# Substitutions in a minibinder against a DUF669 domain-containing protein

The starting design was a 79-residue helical minibinder that sat across the strands and adjoining loops of its target, a DUF669 domain-containing protein. All structures and binding effects described here were computed, and none was measured experimentally.

Target sequence: MDNFMEYGWEDEIVNEGGDFVPLPEGDYDFTVSKFERTRYEGSAKMPSCNMAKVTFTIWGAEDSVEITENFFLCNKFERKLSALFLALGLKKHGEPLKMNWNAITGKKGKCHVYVDNYKNKDGEDRQCNKIKKLYAYDENVTTVQPAQMQTPQYSQPAQTGGWKAGAF

Starting binder: GSSGRPGAFDFEAIELAMQTGTFMESARGQRLYAQFRRYAARDSEAVRQSPEFRAFKRELFRALRENFEREREARRRAQ

The predicted pose of the binder on its target:
């Protein structure tokens, strides 16, 4: 058993399983905390291809969560690949990019996270966080409509403070 | 994409965030990193439950958020 490890009677243990409360839906800073090159083995729906497993740490107010996403290296998912590299500041809009996966660890960005419901292997209802969107590194987040453009037009004097970047 | 799993206080991810970018450029960041190293060296369930560790974690995450904001503002000015 290659990954079996017996413990000695006085070995230190740390892993408790988790008391987990998912982050509420919203926008968060993230860091790419690790990444792994692997292979998607294929299915009836898609041939095998290279795959990157990227782990994002999502920073909440007093806690963080890890989210791992698969990135298939194929033409079908080129838009998702581009979104990743745009979010990390490694790709510029409208320019081709030669991907450099070794550059992604430690990169920081902003994303939208939500709560997803699922059942674990024991059939119990559980919740987790998922990434809905990776925002482009220096893209104006106010393409997500800011409230000031939608508020009543009693000409808020603070509309200059009502910047265009999204704040959710 | 695949859904993520929740985790405990992840010392490796937090260390990476402090060691990249500009977090370590301030005396506050350096002090928090030194405290972090001490907690990482002596991690235990009792320590994680202590009021002192919880207060440290709160201060650390606040400092990280402030640093993320500073780095975003610096990026905007560089454009």
């Amino acid at each position: 058993m290659d990954n079996f490890m017996e413990y000695g009677w006085e070995d230190e243990i740390v892993n408790e399983g988790g008391d987990f409360v998912p982050l509420p839906e919203g926008d968060y800073d993230f860091t790419v905390s690790k990444f792994e090159r692997t292979r998607y083995e294929g299915s009836a729906k898609m041939p095998s291809c290279n795959m990157a497993k990227v782990t994002f740490t999502i920073w909440g107010a007093e806690d963080s969560v890890e989210i791992t996403e698969n990135f298939f290296l194929c033409n079908k998912f080129e838009r998702k690949l581009s979104a990743l590299f745009l979010a990390l500041g490694l790709k510029k809009h409208g320019e081709p990019l030669k991907m450099n996966w070794n550059a992604i660890t430690g990169k920081k960005g902003k994303c939208h996270v939500y709560v997803d419901n699922y059942k674990n292997k024991d059939g119990e209802d559980r919740q987790c966080n998922k990434i809905k969107k990776l925002y482009a590194y220096d893209e104006n987040v106010t393409t997500v409509q800011p409230a000031q453009m939608q508020t009543p037009q009693y000409s808020q004097p603070a509309q200059t403070g009502g910047w265009k970047a999204g704040a959710f | 994409g695949s859904s993520g799993r929740p985790g405990a206080f992840d010392f490796e991810a937090i260390e990476l965030a402090m060691q990249t970018g500009t977090f370590m450029e301030s005396a506050r960041g350096q002090r928090l990193y030194a405290q972090f190293r001490r907690y990482a060296a002596r991690d235990s369930e009792a320590v994680r439950q202590s009021p002192e560790f919880r207060a440290f974690k709160r201060e650390l995450f606040r400092a990280l958020r402030e640093n993320f904001e500073r780095e975003r503002e610096a990026r905007r000015r560089a454009q």

Binder helices 1 and 4 converged on target Trp59, surrounding it with Ile14, Ala17, Phe61, Leu64 and Phe68. Binder Glu71 formed a salt bridge with target Lys108, which also hydrogen-bonded to the binder backbone at Ala17 and Thr20. Binder Asp10 lay near the similarly charged target Glu66.

Each candidate was made from, and compared with, the best design up to that point, called the parent sequence.

## p.Ser3Glu and p.Glu71Phe

This pair was predicted to be deleterious. In helix 4, Phe71 rested against target Tyr137 but could not replace the glutamate's salt bridge to target Lys108, and binder Ala17 also lost its hydrogen bond to that lysine. Loop position 3 gave up only a glancing contact with target Thr68. The lost charge pair was a plausible cause, although neither substitution was tested alone.

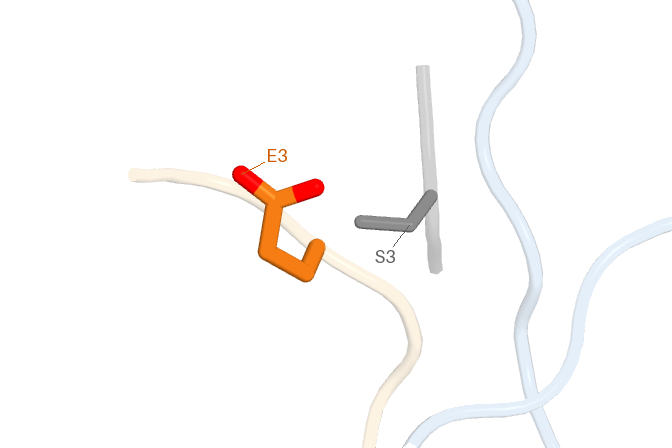
Close-up of p.Ser3Glu with the old binder laid onto the new pose (old side chain gray, new orange); target residues, blue in other close-ups, are too distant to appear. In every panel, a dashed line is a polar contact in that particular model; the text counts only contacts that most of the models share.

## p.Lys57Arg

The substitution was expected to help, and the candidate became the parent sequence. Lys57 in helix 4 had only grazed target Glu62, whereas arginine hydrogen-bonded to that residue's backbone. Its longer reach and additional donor groups probably suited this acidic loop.

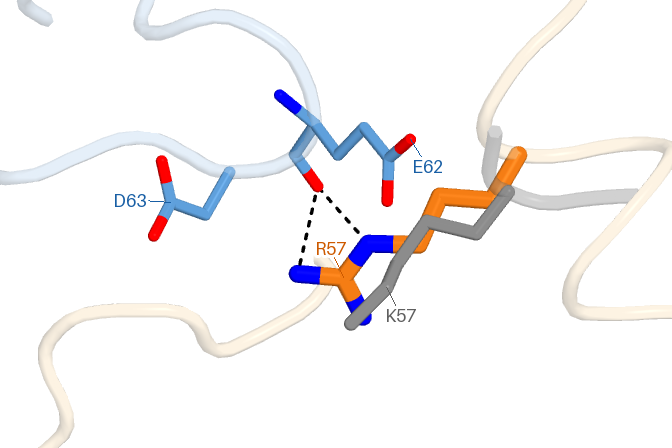
The p.Lys57Arg site beside target Glu62 and Asp63.

## p.Ala13His

Histidine at this helix 1 position was predicted to be strongly deleterious. Alanine had rested on target Thr57, while histidine met target Ser33 and hydrogen-bonded to target Glu66. The binder shifted, breaking the contacts of its Ala17, Arg72 and Arg76 with target Lys108, Ala136 and Asp138, respectively. In this parent sequence, accommodating the ring apparently cost more than the new bond returned.

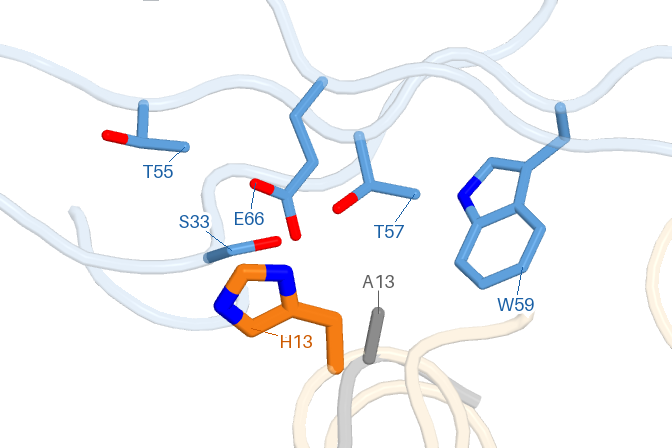
The p.Ala13His site with target Ser33, Thr57, Trp59 and Glu66.

## p.Ser2Gly, p.Leu64Ile and p.Glu69Asp

Together, these were expected to hurt considerably. Loop position 2 stayed clear of the target, and Ile64 in helix 4 preserved contact with target Trp59. Asp69, however, lost the glutamate's salt bridge to target Lys110 and hydrogen bond to target Thr143 while remaining near the acidic target Asp29. Repulsion without compensating attraction may have contributed, though the binder also moved.

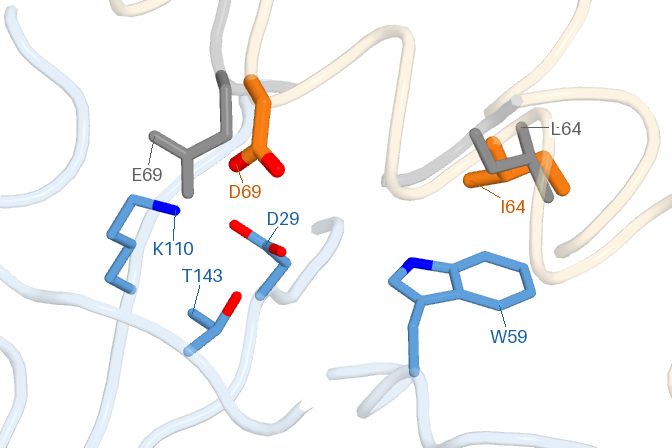
The p.Glu69Asp and p.Leu64Ile sites with target Asp29, Trp59, Lys110 and Thr143.

## p.Ala13His and p.Arg75Ala

A strongly deleterious effect was predicted for this candidate. His13 again exchanged target Thr57 for Ser33 and Glu66, and binder Ala17 and Arg72 again lost their bonds to target Lys108 and Ala136. In helix 4, Ala75 settled against target Tyr137, which arginine had only brushed, but this did not rescue the histidine.

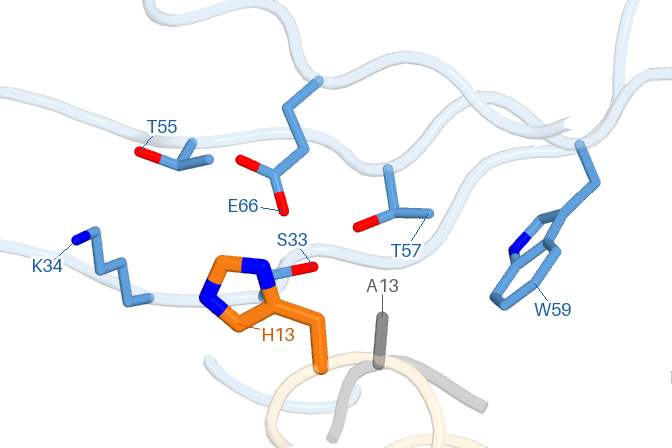
The p.Ala13His site with target Ser33, Lys34, Thr57 and Glu66.

## p.Arg57Tyr, p.Arg72Val and p.Arg76Lys

Replacing these helix 4 arginines was expected to hurt severely. Arg57 had hydrogen-bonded to the target backbone at Glu62, Arg72 had done so at Ala136 and Glu139, and Arg76 had lain against target Asp138. Tyrosine and valine cannot reproduce arginine's charged donor group, but the candidate could not be placed reliably on the target, so its contacts were unknown.

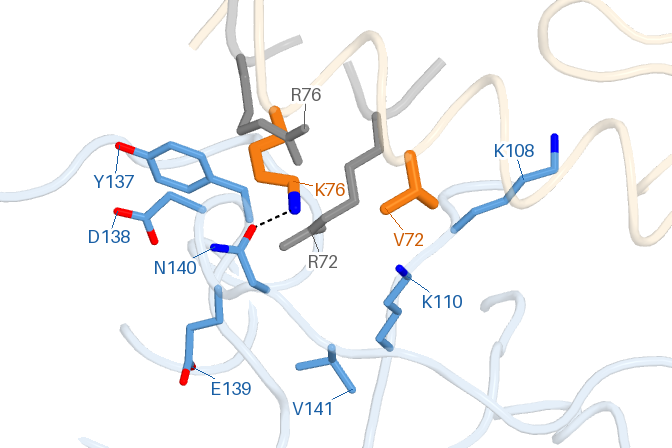
The p.Arg72Val and p.Arg76Lys sites with target Lys110, Tyr137, Asp138 and Glu139.

## p.Leu16Gln and p.Arg58Asp

The prediction for this pair was strongly deleterious. Binder Leu16 had covered target Ser33 and Gly106, and binder Arg58 had leaned on target Glu62. No dependable binding geometry emerged, so added polarity in helix 1 and a new negative charge facing the acidic loop remained only possible explanations.

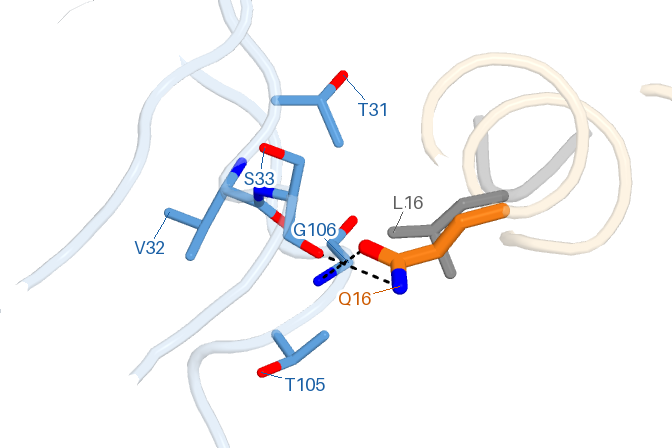
The p.Leu16Gln site with target Thr31, Ser33, Thr105 and Gly106.

## p.Arg75Ala

On its own, this substitution was expected to hurt substantially. Arg75 had only skimmed target Lys108 and Tyr137, and alanine made no lasting contact. The binder moved and its Ala17 lost the bond to target Lys108, but the arginine's marginal contacts did not explain so large an effect.

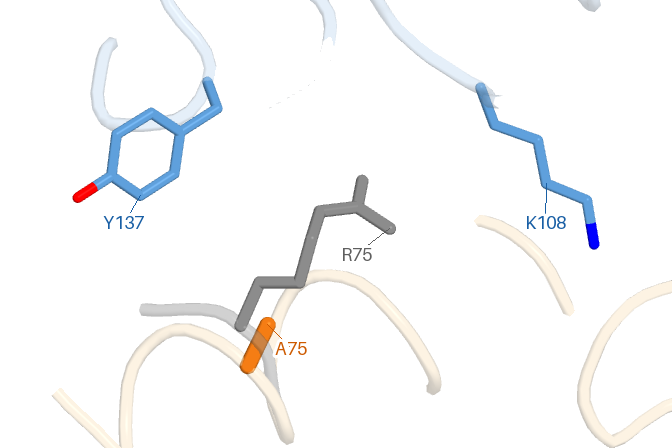
The p.Arg75Ala site with target Lys108 and Tyr137.

## p.Ile14Thr

Threonine here was predicted to be deleterious. Ile14 in helix 1 had packed against target Trp59, which the smaller, more polar residue scarcely reached. The binder also shifted, losing contacts with target Lys108, Tyr137 and Asp138. Poorer coverage of the tryptophan in this particular pose may have been responsible.

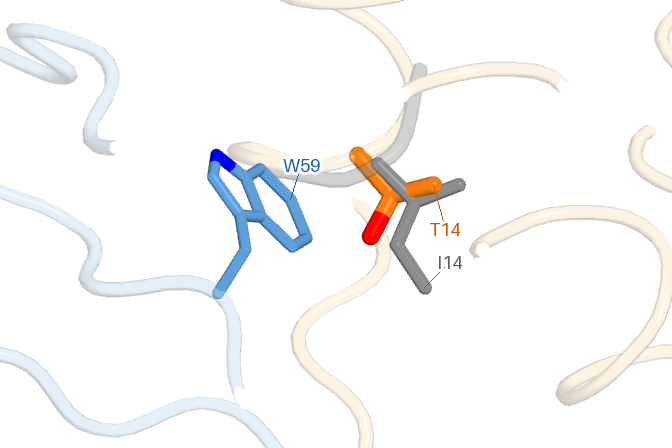
The p.Ile14Thr site beside target Trp59.

## p.Asp10Asn, p.Ala13His and p.Ile14Thr

This combination was predicted to be beneficial and became the parent sequence, retaining Arg57. Neutral Asn10 packed against target Glu66, where aspartate had presented a like charge. In a shifted pose, His13 lay against target Ser33 and Glu66, and Thr14 reached target Trp59. Binder Arg54 and Arg58 gained salt bridges to target Glu62, as did binder Arg57 to target Asp63.

His13 and Thr14 had each been unfavorable alone. Relief of the repulsion at position 10, or the pairing of a larger residue with a smaller neighbor, may have allowed the new fit. The bond from binder Ala17 to target Lys108 disappeared here too, so its loss alone was unlikely to explain the earlier setbacks.

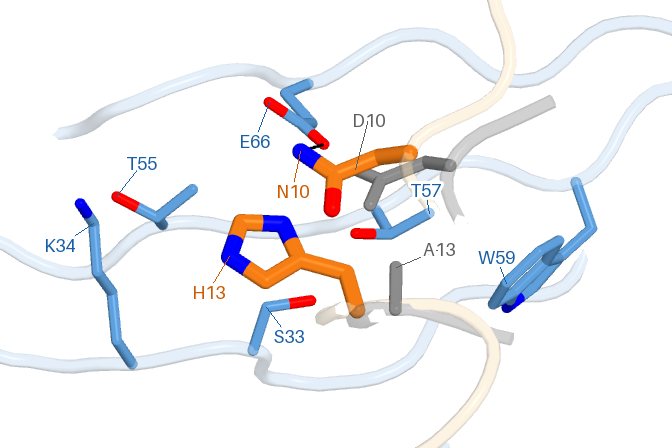
The p.Ala13His and p.Asp10Asn sites with target Ser33, Thr57, Trp59 and Glu66.

## p.Phe36Leu

This change was predicted to be neutral and was not kept. Neither residue at this helix 2 position engaged the target steadily. The pose adjusted, bringing binder His13 against target Lys34 and breaking the salt bridge from binder Arg54 to target Glu62.

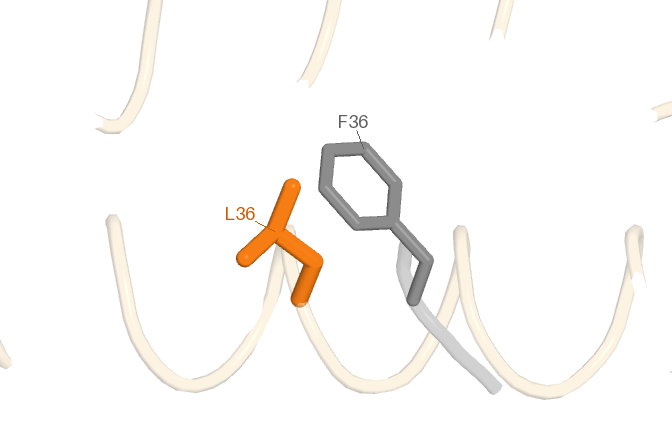
The p.Phe36Leu site, with no target residue near enough to draw.

## p.Arg5Met, p.Arg58Glu and p.Phe61Val

These substitutions were expected to hurt. Glu58 turned a salt bridge with target Glu62 into a meeting of like charges. Val61 still touched target Trp59 but lacked the phenylalanine's reach to target Ala61 and Ser64, while loop position 5 lost a faint contact with target Phe20. Both helix 4 changes plausibly worsened the fit to the acidic loop.

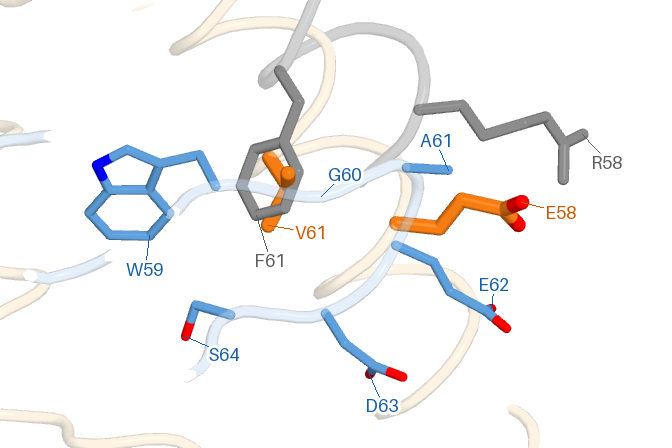
The p.Phe61Val and p.Arg58Glu sites with target Trp59 through Ser64.

## p.His13Ala and p.Gln19Lys

A deleterious effect was predicted for this pair. Ala13 returned to target Thr57, abandoning Ser33 and Glu66, and position 19 stayed off the interface. As the binder moved, its Asn10 left target Glu66, its Thr14 left target Trp59, and its Arg57 lost the salt bridge to target Asp63. This suggested that histidine now supported the pose, although an effect of Lys19 could not be excluded.

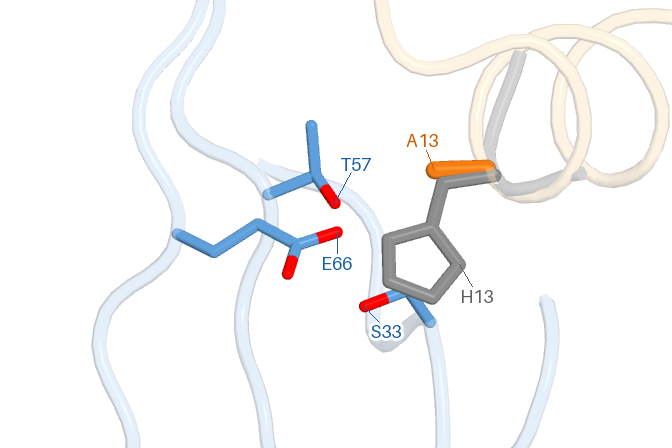
The p.His13Ala site with target Ser33, Thr57 and Glu66, the old binder laid onto the new pose.

## p.Asn10Met, p.Arg65Asn and p.Arg72Lys

The set was predicted to be deleterious. Met10 maintained contact with target Glu66, and Asn65 kept the hydrogen bond to the target Gly60 backbone. Lys72 bonded to the target backbone at Val141 instead of Tyr137 and Glu139. The binder shifted, and its Arg54 and Arg58 lost their salt bridges to target Glu62, which may have mattered more than the local changes.

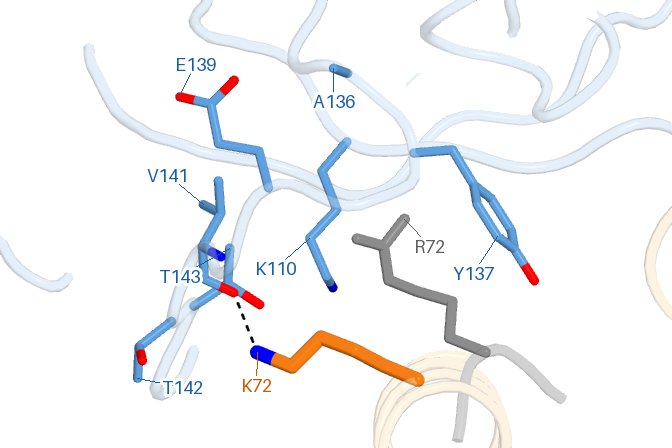
The p.Arg72Lys site with target Lys110, Tyr137, Glu139 and Val141.

## p.Leu16Thr and p.Ala17Leu

These helix 1 changes were expected to hurt greatly. Thr16 added a hydrogen bond to the target Ser33 backbone, and Leu17 extended beyond target Trp59 to Thr31, Ser33 and Thr57. However, binder Thr14 came off target Trp59, and binder Arg54 and Arg57 lost polar bonds to target Glu62. The bulkier leucine may have wedged the binder out of position.

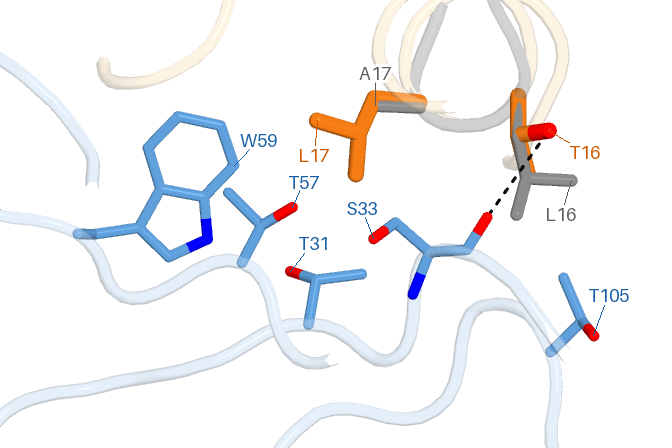
The p.Ala17Leu and p.Leu16Thr sites with target Thr31, Ser33, Thr57 and Trp59, the old binder laid onto the new pose.

## p.Arg28Glu and p.Arg75Ala

This pair was expected to help, and both substitutions entered the parent sequence. Position 28 in helix 2 had no stable target contact before or after. Arg75 had by now come to lie near target Lys92, and alanine removed that like-charge pairing while lightly touching target Tyr137. The altered surroundings could explain the contrast with p.Arg75Ala in the earlier parent sequence, but Glu28 may also have contributed.

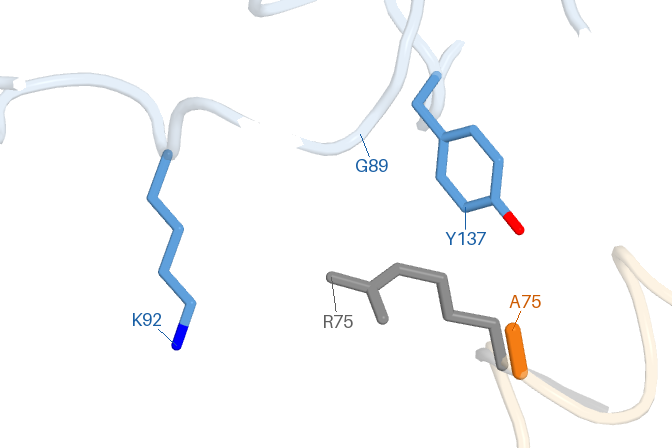
The p.Arg75Ala site with target Gly89, Lys92 and Tyr137.

## p.Arg65Gln

Glutamine was predicted to be neutral, so arginine stayed. Both hydrogen-bonded from helix 4 to the target Gly60 backbone, suggesting that this role needed a donor more than a charge. Added contacts with target Asp29, Trp59 and Gln145 brought no clear predicted gain.

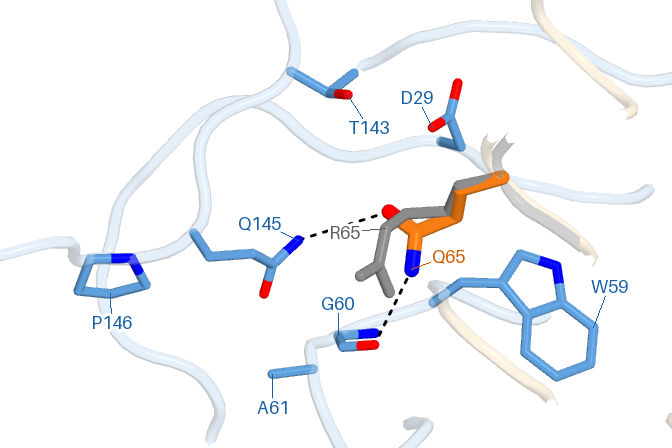
The p.Arg65Gln site with target Asp29, Trp59, Gly60 and Gln145.

## p.Arg57Ser and p.Glu69Asp

Little change was expected from this pair, which was not adopted. Ser57 kept the hydrogen bond to the target Glu62 backbone but lost the salt bridge to target Asp63, which binder Arg54 took over. Unlike in the earlier candidate, Asp69 retained the salt bridge to target Lys110. These preserved pairings probably cushioned the move to shorter side chains.

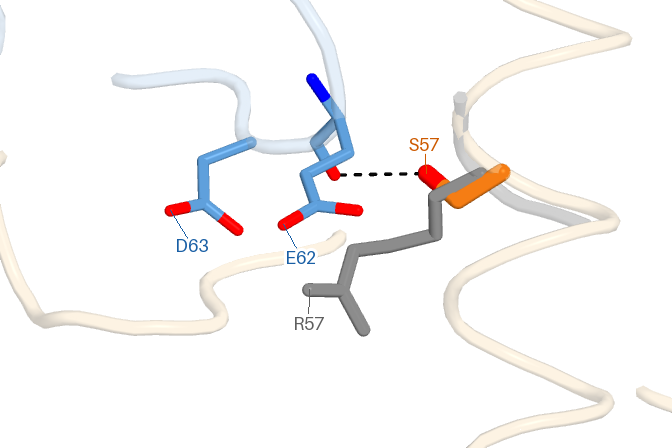
The p.Arg57Ser site beside target Glu62 and Asp63.

## Final design and interface preferences

The best design carried p.Asp10Asn, p.Ala13His, p.Ile14Thr, p.Arg28Glu, p.Lys57Arg and p.Arg75Ala. It was predicted to be far better than the starting design, and its interface was modelled with confidence.

Final binder: GSSGRPGAFNFEHTELAMQTGTFMESAEGQRLYAQFRRYAARDSEAVRQSPEFRAFRRELFRALRENFEREREAARRAQ

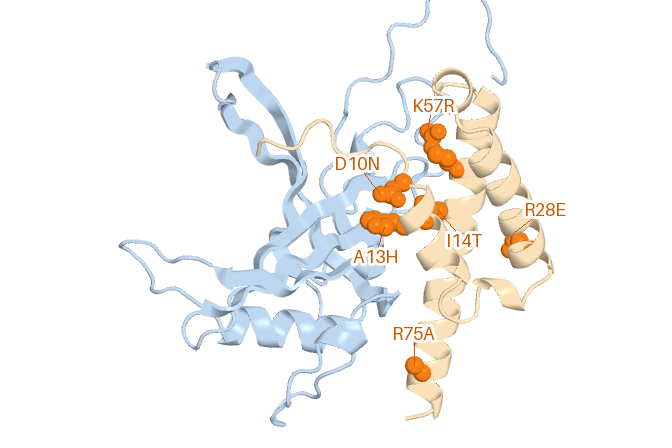
The final complex, with the target pale blue, the binder pale orange and side chains that differ from the start as orange spheres.

The predictions favored a binder that enclosed target Trp59 with large hydrophobic residues from helix 4 (Phe61, Leu64 and Phe68) and small residues from helix 1 (Thr14 and Ala17). Beside this core, binder Leu16 covered target Ser33, and binder Asn10 and His13 hydrogen-bonded to target Glu66. Asn10, His13 and Thr14 were favored as a set.

Around the edge, the predictions favored complementary charges: binder Arg57 and Arg58 toward target Asp63 and Glu62, and binder Glu69 and Glu71 toward target Lys110 and Lys108. A hydrogen-bond donor suited binder position 65, while alanine at 75 was favored only in the later pose and alongside Glu28.

Changes to avoid, inferred from combined substitutions, were an acid at binder position 58, added bulk at 17, a smaller residue at 61, polar replacements for Leu16, loss of the salt bridges at 69 or 71, and replacement of several helix 4 arginines at once.